An arginine projecting from a helix was the most distinctive residue of the binding site on the target, a MoaD family protein from Eubacteriales Family XIII. Incertae Sedis. Beside it lay a sheet bearing lysines and exposed phenylalanines, and nearby ran the C-terminal tail. The binder was a 116-residue nanobody (VHH), numbered sequentially along its chain rather than by an antibody scheme.

Target sequence: MKIKYFAYYRQDTGRKSEELDLAPLTVLELLRYLGQRYGKRFSDRILYRGGEDINHQVIVLLNGRNIDFLQGNETIVQREDEVLLFPRIAGG

Starting nanobody: EVQLVESGGGQVETGGSLRLSCQASGSSVSIDDMAWFRQRPGKEREFVATIDDEGEDITYGSSVKGRFTISRDNAKSTVYLQMNSLKPEDTAVYYCYADWDYTYSWGQGTQVTVSS

In silico complex, binder last:
Amino acid sequence: MKIKYFAYYRQDTGRKSEELDLAPLTVLELLRYLGQRYGKRFSDRILYRGGEDINHQVIVLLNGRNIDFLQGNETIVQREDEVLLFPRIAGG
Amino acid sequence: EVQLVESGGGQVETGGSLRLSCQASGSSVSIDDMAWFRQRPGKEREFVATIDDEGEDITYGSSVKGRFTISRDNAKSTVYLQMNSLKPEDTAVYYCYADWDYTYSWGQGTQVTVSS
């Protein structure tokens, strides 16, 4: 699966993108994995309530579709999928 | 700091076409990925398309795939959105986005209105 980081998520991870070789998993499980991989600063930006939920401040796109229009946290990411992480911008 | 200015918005009939442009200025650094978002009346800003710095890694929102084409001209620091087969539901303010130097900028938006 391919993960793309936008805005200040690039600074948090030190990457604009990466390829991950993971078995299919939920978006929530993926973000928990990434939070552990890149540390607390990134984890706090993308996760909420100790990792029980996705942070409202992150927009997660699965193959160009916002997961809010799919199964939210429980949306399945496949090996060939592309996940984009954008920060939600206040006021705009 | 990079400033983004959108242009090319306007009014067009259903089935028509428009081409949006967004020019980045005020930067001495390379512009990285660029994107288009839109905000329909009463809705949140939604993803339309993104393109990487080389023009090779492109992603479209599902509602516009096959109708819209994103491209860029790095010599002009400009991203384009060719919008074909326009529908009334494409009526929105279209916003340009760019990543640069570990930060980002948004444009102020350009209005697109599709009449039936």
């Amino acid at each position: 699966m391919k993960i793309k980081y936008f805005a200040y998520y690039r600074q948090d991870t030190g990457r604009k993108s990466e390829e991950l070789d993971l078995a299919p998993l939920t978006v929530l499980e993926l973000l928990r994995y990434l939070g552990q991989r890149y540390g607390k600063r990134f984890s706090d930006r993308i996760l909420y309530r100790g990792g029980e939920d996705i942070n409202h401040q992150v927009i997660v796109l699965l193959n160009g579709r916002n997961i809010d229009f799919l199964q939210g946290n429980e949306t399945i990411v496949q090996r060939e999928d592309e996940v984009l992480l954008f920060p939600r911008i206040a006021g705009g | 700091e990079v400033q983004l200015v959108e242009s090319g918005g306007g009014q067009v009939e259903t089935g028509g076409s428009l081409r949006l442009s967004c020019q980045a200025s005020g930067s001495s650094v390379s512009i990285d990925d660029m994107a288009w978002f839109r905000q329909r009346p009463g809705k949140e800003r939604e993803f339309v398309a993104t393109i990487d710095d080389e023009g090779e890694d492109i992603t479209y929102g599902s509602s516009v795939k096959g109708r819209f084409t994103i491209s860029r001209d790095n010599a002009k620091s400009t991203v384009y959105l060719q919008m074909n087969s326009l529908k009334p539901e494409d009526t929105a303010v279209y916003y340009c986005y760019a990543d640069w130097d570990y930060t980002y900028s948004w444009g102020q938006g350009t209005q697109v209105t599709v009449s039936s």

Nothing was measured in the laboratory: every structure was modelled, and every effect was judged from the predicted interface. Each trial modified the running best and was compared with it.

## Trial 1: D99F

The substitution D99F replaced a CDR3 aspartate that formed a salt bridge with target R10, rested against its side chain and hydrogen-bonded to the backbone of target A7. The variant underperformed the starting design in silico, and was set aside. F99 lay against target A7 and Y8 but made no polar contacts. The pose shifted, and binder D32 lost its salt bridges to target R10 and K16. Nonpolar contact apparently could not replace a carboxylate beside the arginine.

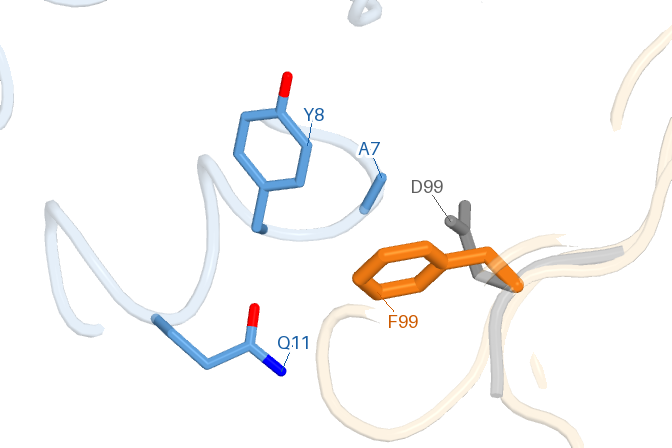
D99F near target A7, Y8 and Q11, with the old binder laid onto the new pose, the old side chain in gray, the new one in orange and target residues in blue. Dashes in these pictures mark polar contacts in a single prediction; only those that persist from model to model count as bonds in the text.

## Trial 2: D57W

In CDR2, D57W removed an aspartate that paired with target K2 and K4 but also sat close to the like charge of target E82. Predicted affinity increased, and the variant became the running best. W57 packed against target K2, K4, S17 and E82 and hydrogen-bonded to E82, which binder T59 now also leaned on. The gain probably came from relieving repulsion while covering the aliphatic stems of the lysines with a broad ring. A charged patch thus did not necessarily call for a charged partner.

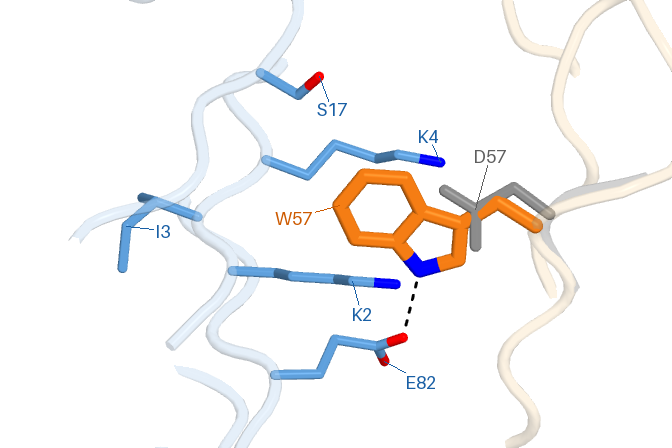
D57W with target K2, I3, K4, S17 and E82.

## Trial 3: V29L and W57Y

V29L altered a CDR1 residue with no persistent target contact, while W57Y replaced the tryptophan spanning target K2, K4, S17 and E82. The predicted effect was negative, so W57 stayed. L29 likewise made no lasting contact, and Y57 reached only K2, without the hydrogen bond to E82. The smaller ring was the likelier cause, although an indirect effect of L29 on its loop could not be excluded.

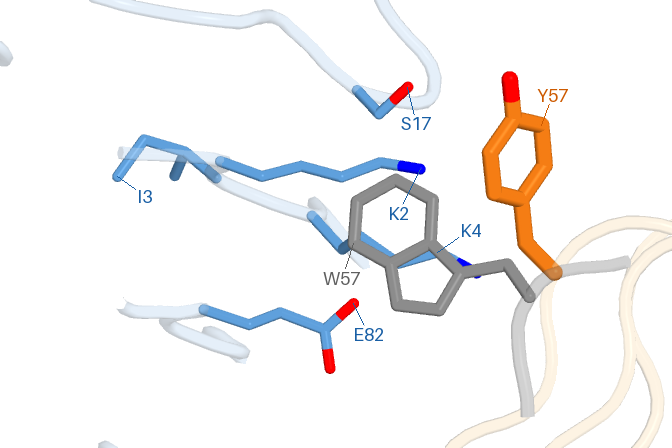
W57Y with target K2, I3, K4, S17 and E82.

## Trial 4: D33E

D33E lengthened a CDR1 side chain that formed a salt bridge with target K4. Predicted affinity decreased, and D33 was retained. E33 kept the salt bridge, while binder W57 lost touch with target S17. The contacts did little to explain the result, though the extra methylene may have fitted less well.

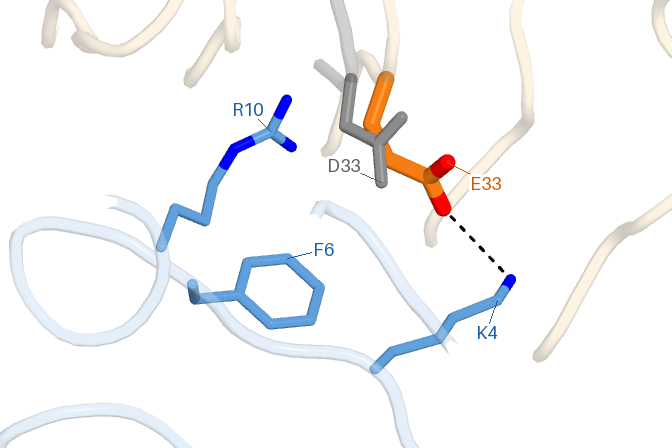
D33E with target K4, F6 and R10.

## Trial 5: D99N

With D99N, an amide of similar size replaced the carboxylate that engaged target R10 and the A7 backbone. This variant underperformed the running best in silico and was dropped. N99 still rested on R10, but the salt bridge and the backbone hydrogen bond were gone. Together with D99F, this suggested that the position depended on negative charge and that matching the shape was insufficient.

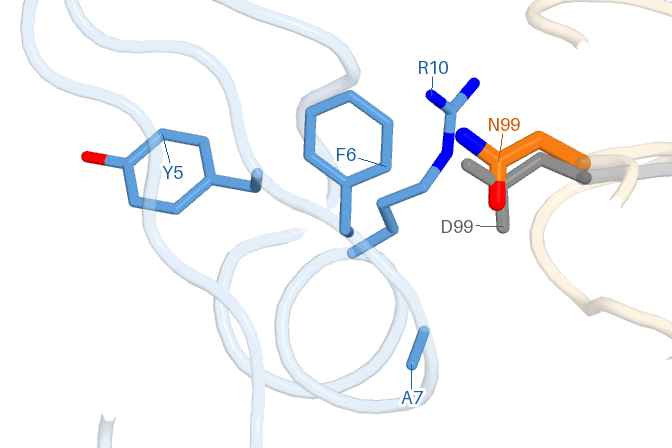
D99N with target Y5, F6, A7 and R10.

## Trial 6: T50V and Y104H

T50V changed a CDR2 threonine lying against target F6, and Y104H changed a CDR3 tyrosine lying against target A7 and Y8. Together they had a negative predicted effect, and neither was kept. V50 and H104 touched the same residues as their predecessors. Elsewhere, binder R45 and Y97 gained contact with target I89 and F86, respectively, while W57 lost S17 and T59 no longer packed on E82. These mixed changes gave no clear explanation, and neither substitution could be singled out.

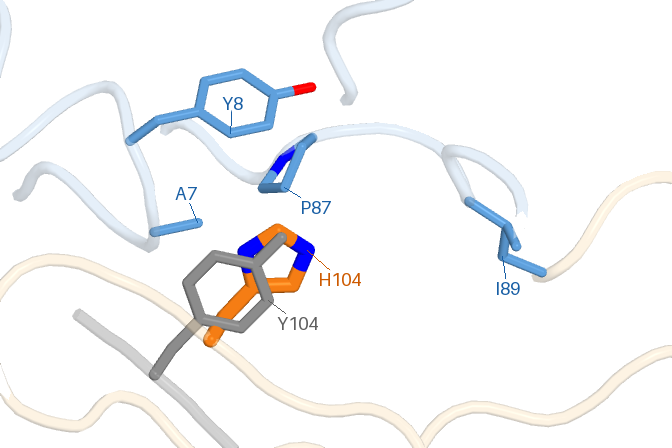
Y104H with target A7, Y8, P87 and I89.

## Trial 7: Y102G

Y102G removed the side chain of a CDR3 tyrosine whose backbone hydrogen-bonded to target Q11. The variant outperformed the running best in silico and took its place, carrying W57 and G102 forward. G102 formed a main-chain hydrogen bond with the backbone of target Y8. Binder R45 and F47 gained contact with target I89 and G64, respectively, although Y97 lost its hydrogen bond to target A7. Glycine tolerates backbone angles that other residues disfavor, which may have let the loop settle against the helix.

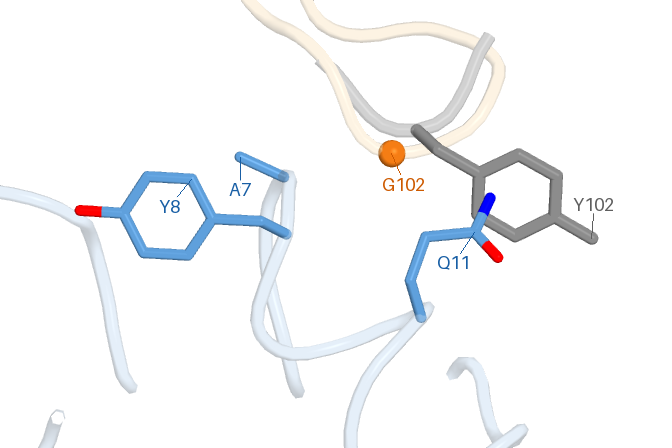
Y102G near target A7, Y8 and Q11, with the old binder laid onto the new pose.

## Trial 8: G102Y and Y104E

G102Y restored tyrosine where glycine had bonded to the target Y8 backbone, and Y104E replaced a ring that now contacted target A7, Y8 and P87. Predicted affinity decreased, leaving the running best unchanged. Y102 packed against target R10 and Q11 but lacked the bond to Y8, and E104 touched only A7. Either loss could have contributed, and this trial alone did not separate them.

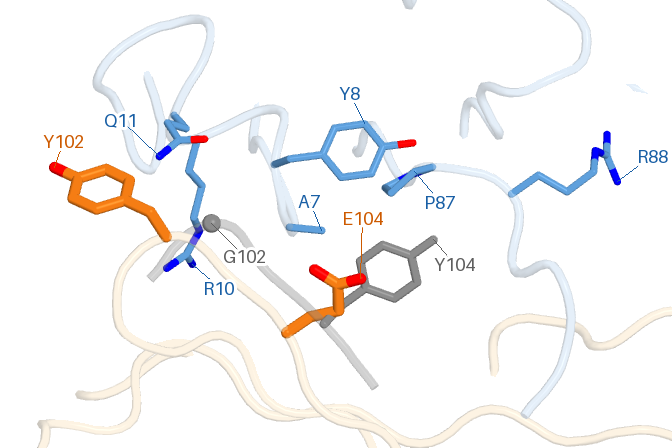
G102Y and Y104E with target A7, Y8, R10, Q11, P87 and R88.

## Trial 9: Y97R

At the base of CDR3, Y97R exchanged a tyrosine packed against target F6 and F86 for a flexible, positively charged residue. The predicted effect was negative, and the tyrosine remained. R97 held on to F86 but not F6, and binder D99 lost its salt bridge with target R10. Arginine was probably a poorer match for the phenylalanines, and its charge may have disturbed the neighboring ion pair.

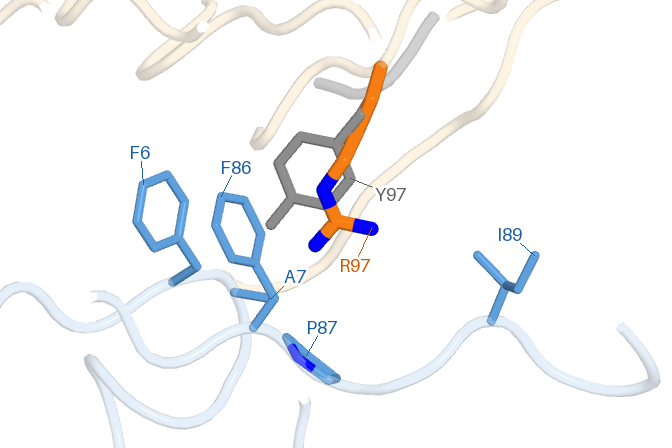
Y97R with target F6, A7, F86, P87 and I89.

## Trial 10: Y104E

Y104E was next made alone, replacing the tyrosine that covered target A7, Y8 and P87. Predicted affinity decreased sharply, and the variant was discarded. E104 retained only A7 and found no positive partner. A carboxylate appeared ill suited to this largely nonpolar surface. The loss was greater than in trial 8, where Y102 was also present, suggesting that substitutions in this loop did not simply add up.

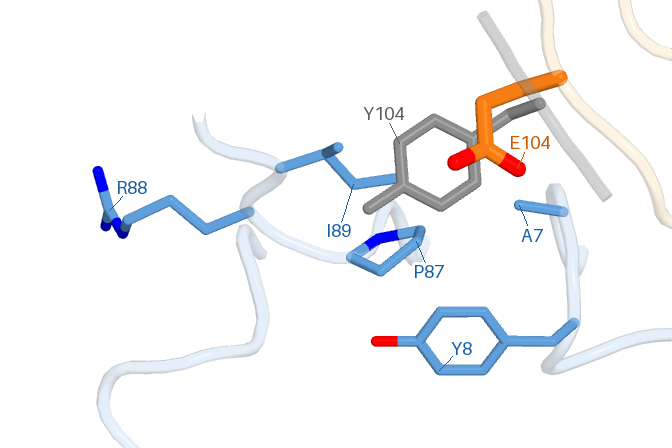
Y104E with target A7, Y8, P87, R88 and I89.

## Trial 11: W57D and Y104E

W57D removed the tryptophan over target K2, K4, S17 and E82, and Y104E again removed the ring over target A7, Y8 and P87. In silico, the pair underperformed by a wide margin and was not adopted. D57 regained its salt bridges to the lysines, along with its unfavorable proximity to E82, while E104 touched only A7. Since Y104E alone had already caused a large predicted loss, the share due to W57D was unclear.

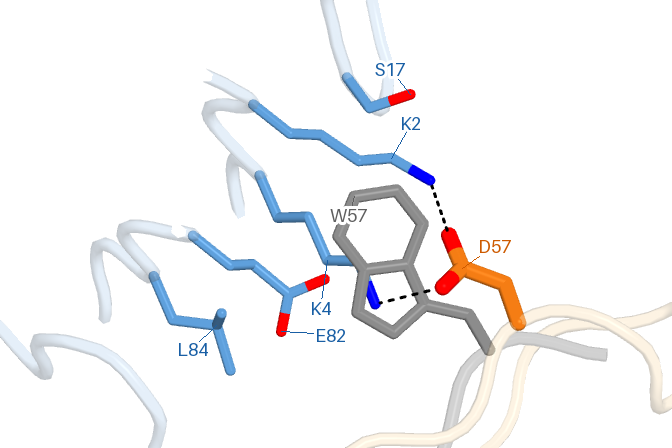
W57D with target K2, K4, S17, E82 and L84.

## Trial 12: T50D and G102K

T50D put a charge where threonine only grazed target F6, L84 and F86, and G102K replaced the glycine bonded to the target Y8 backbone. The predicted effect was strongly negative, so both were rejected. In a shifted pose, D50 contacted F6 and formed a salt bridge with target K4, while binder D33 lost its contacts with those same residues. K102 hydrogen-bonded through its backbone to target Q11 instead of Y8. Competition for K4 and a less flexible CDR3 were plausible causes, but neither substitution was tested alone.

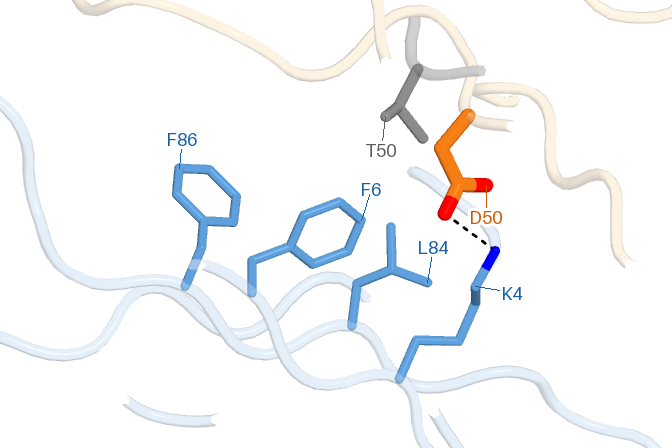
T50D with target K4, F6, L84 and F86.

## Trial 13: Y97H

Y97H placed a smaller, more polar ring where tyrosine contacted target F6 and F86. A large decrease in predicted affinity followed, and the running best stood. H97 reached neither phenylalanine and merely brushed target A7, while binder D53 lost its salt bridge with target K16. As with Y97R, the result suggested a need for a large ring able to span F6 and F86.

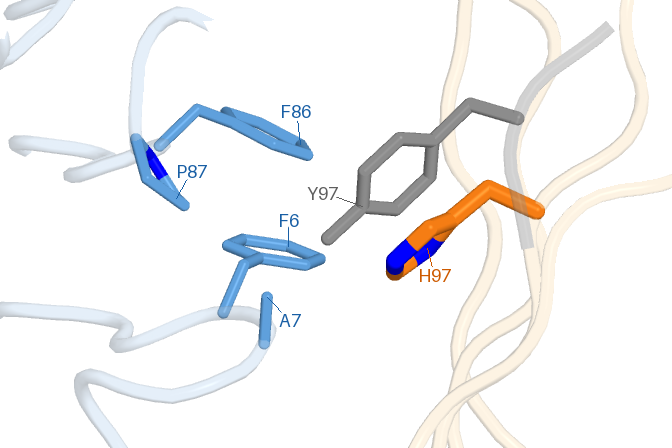
Y97H with target F6, A7, F86 and P87.

## Trial 14: Y97W and Y104F

Y97W enlarged the ring against target F6 and F86, and Y104F removed the hydroxyl from the ring against target A7, Y8 and P87. The predicted effect was positive, and both entered the running best. W97 preserved contact with the phenylalanines. F104 kept A7 and P87, gave up Y8 and reached I89 and A90 in the target's tail. Better burial of nonpolar surface was a likely reason, though the gain could not be assigned to either substitution individually.

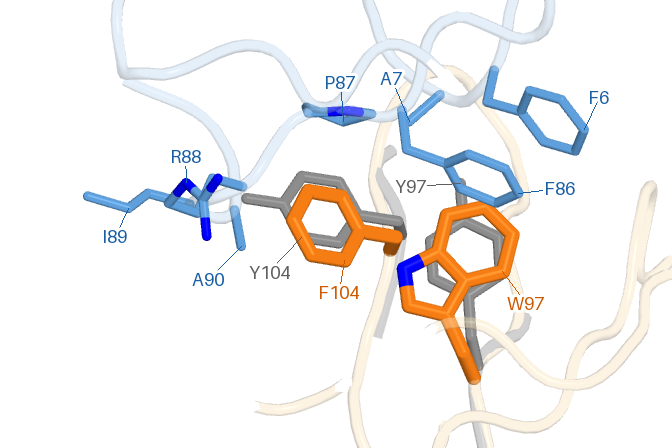
Y97W and Y104F with target F6, A7, F86, P87, R88, I89 and A90.

## Trial 15: D33G

D33G removed a CDR1 side chain that, in the current model, formed salt bridges with target K4 and R10 and rested on target F6. Predicted affinity decreased, so the aspartate was kept. G33 made only marginal contact with R10, and neighboring binder D32 also lost its hold on that arginine. Taken with D33E, this pointed to a preference for both the charge and the short reach of aspartate.

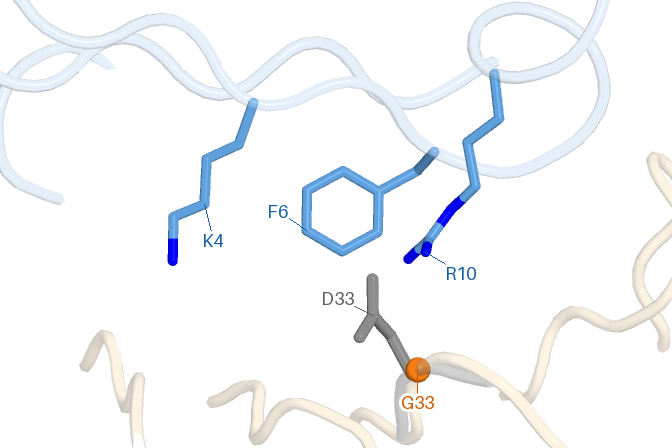
D33G with target K4, F6 and R10.

## Trial 16: W57D and F104E

W57D replaced the tryptophan on target K2, K4, S17 and E82, and F104E replaced the phenylalanine on target A7, P87, I89 and A90. The variant greatly underperformed in silico, and the running best was retained. D57 again paired with the lysines while sitting near E82, and E104 touched only A7. Binder D32 and D33 lost salt bridges with target R10 and K4, respectively. As in trial 11, the new ion pairs apparently could not offset the lost aromatic packing.

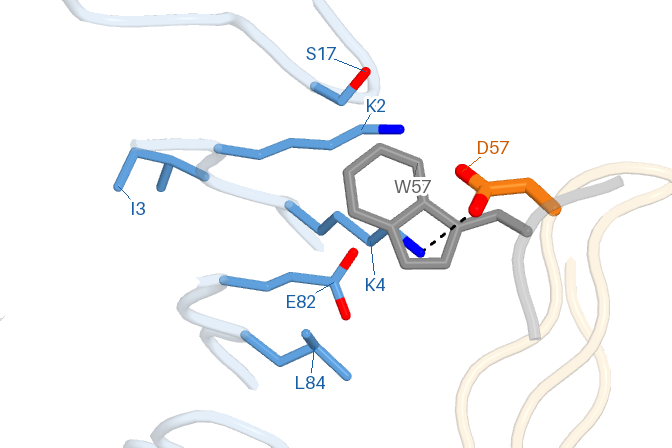
W57D with target K2, I3, K4, S17, E82 and L84.

## Overall best design

The best design came from trial 14 and carried D57W, Y97W, Y102G and Y104F. It far outperformed the starting nanobody in silico, and its interface was predicted with confidence.

Final nanobody: EVQLVESGGGQVETGGSLRLSCQASGSSVSIDDMAWFRQRPGKEREFVATIDDEGEWITYGSSVKGRFTISRDNAKSTVYLQMNSLKPEDTAVYYCWADWDGTFSWGQGTQVTVSS

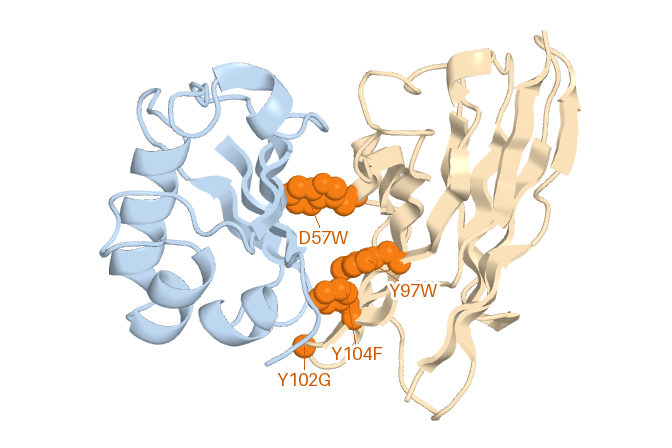
The whole final complex, with the target in pale blue, the binder in pale orange and side chains differing from the start as orange spheres.

## What the predictions favored

The predictions favored aspartates at binder positions 33 and 99, facing target K4, R10 and the A7 backbone. Binder D32 and D53 added salt bridges to target R10 and K16 but were never varied. Position 57 did best with tryptophan, which covered target K2, K4 and S17 and hydrogen-bonded to E82.

On the nonpolar surface, the models preferred a large aromatic at binder 97 over target F6 and F86, beside the unvaried framework residues F37 and F47. They also preferred an aromatic at 104 against target A7, P87 and the tail, with W97 and F104 the best pairing tried. At 102 they favored glycine, whose backbone bonded to target Y8.

The changes to avoid, according to these predictions, were neutralizing D99, lengthening or removing the D33 side chain, returning an acid to position 57 beside target E82, placing histidine or arginine at 97, and placing glutamate at 104.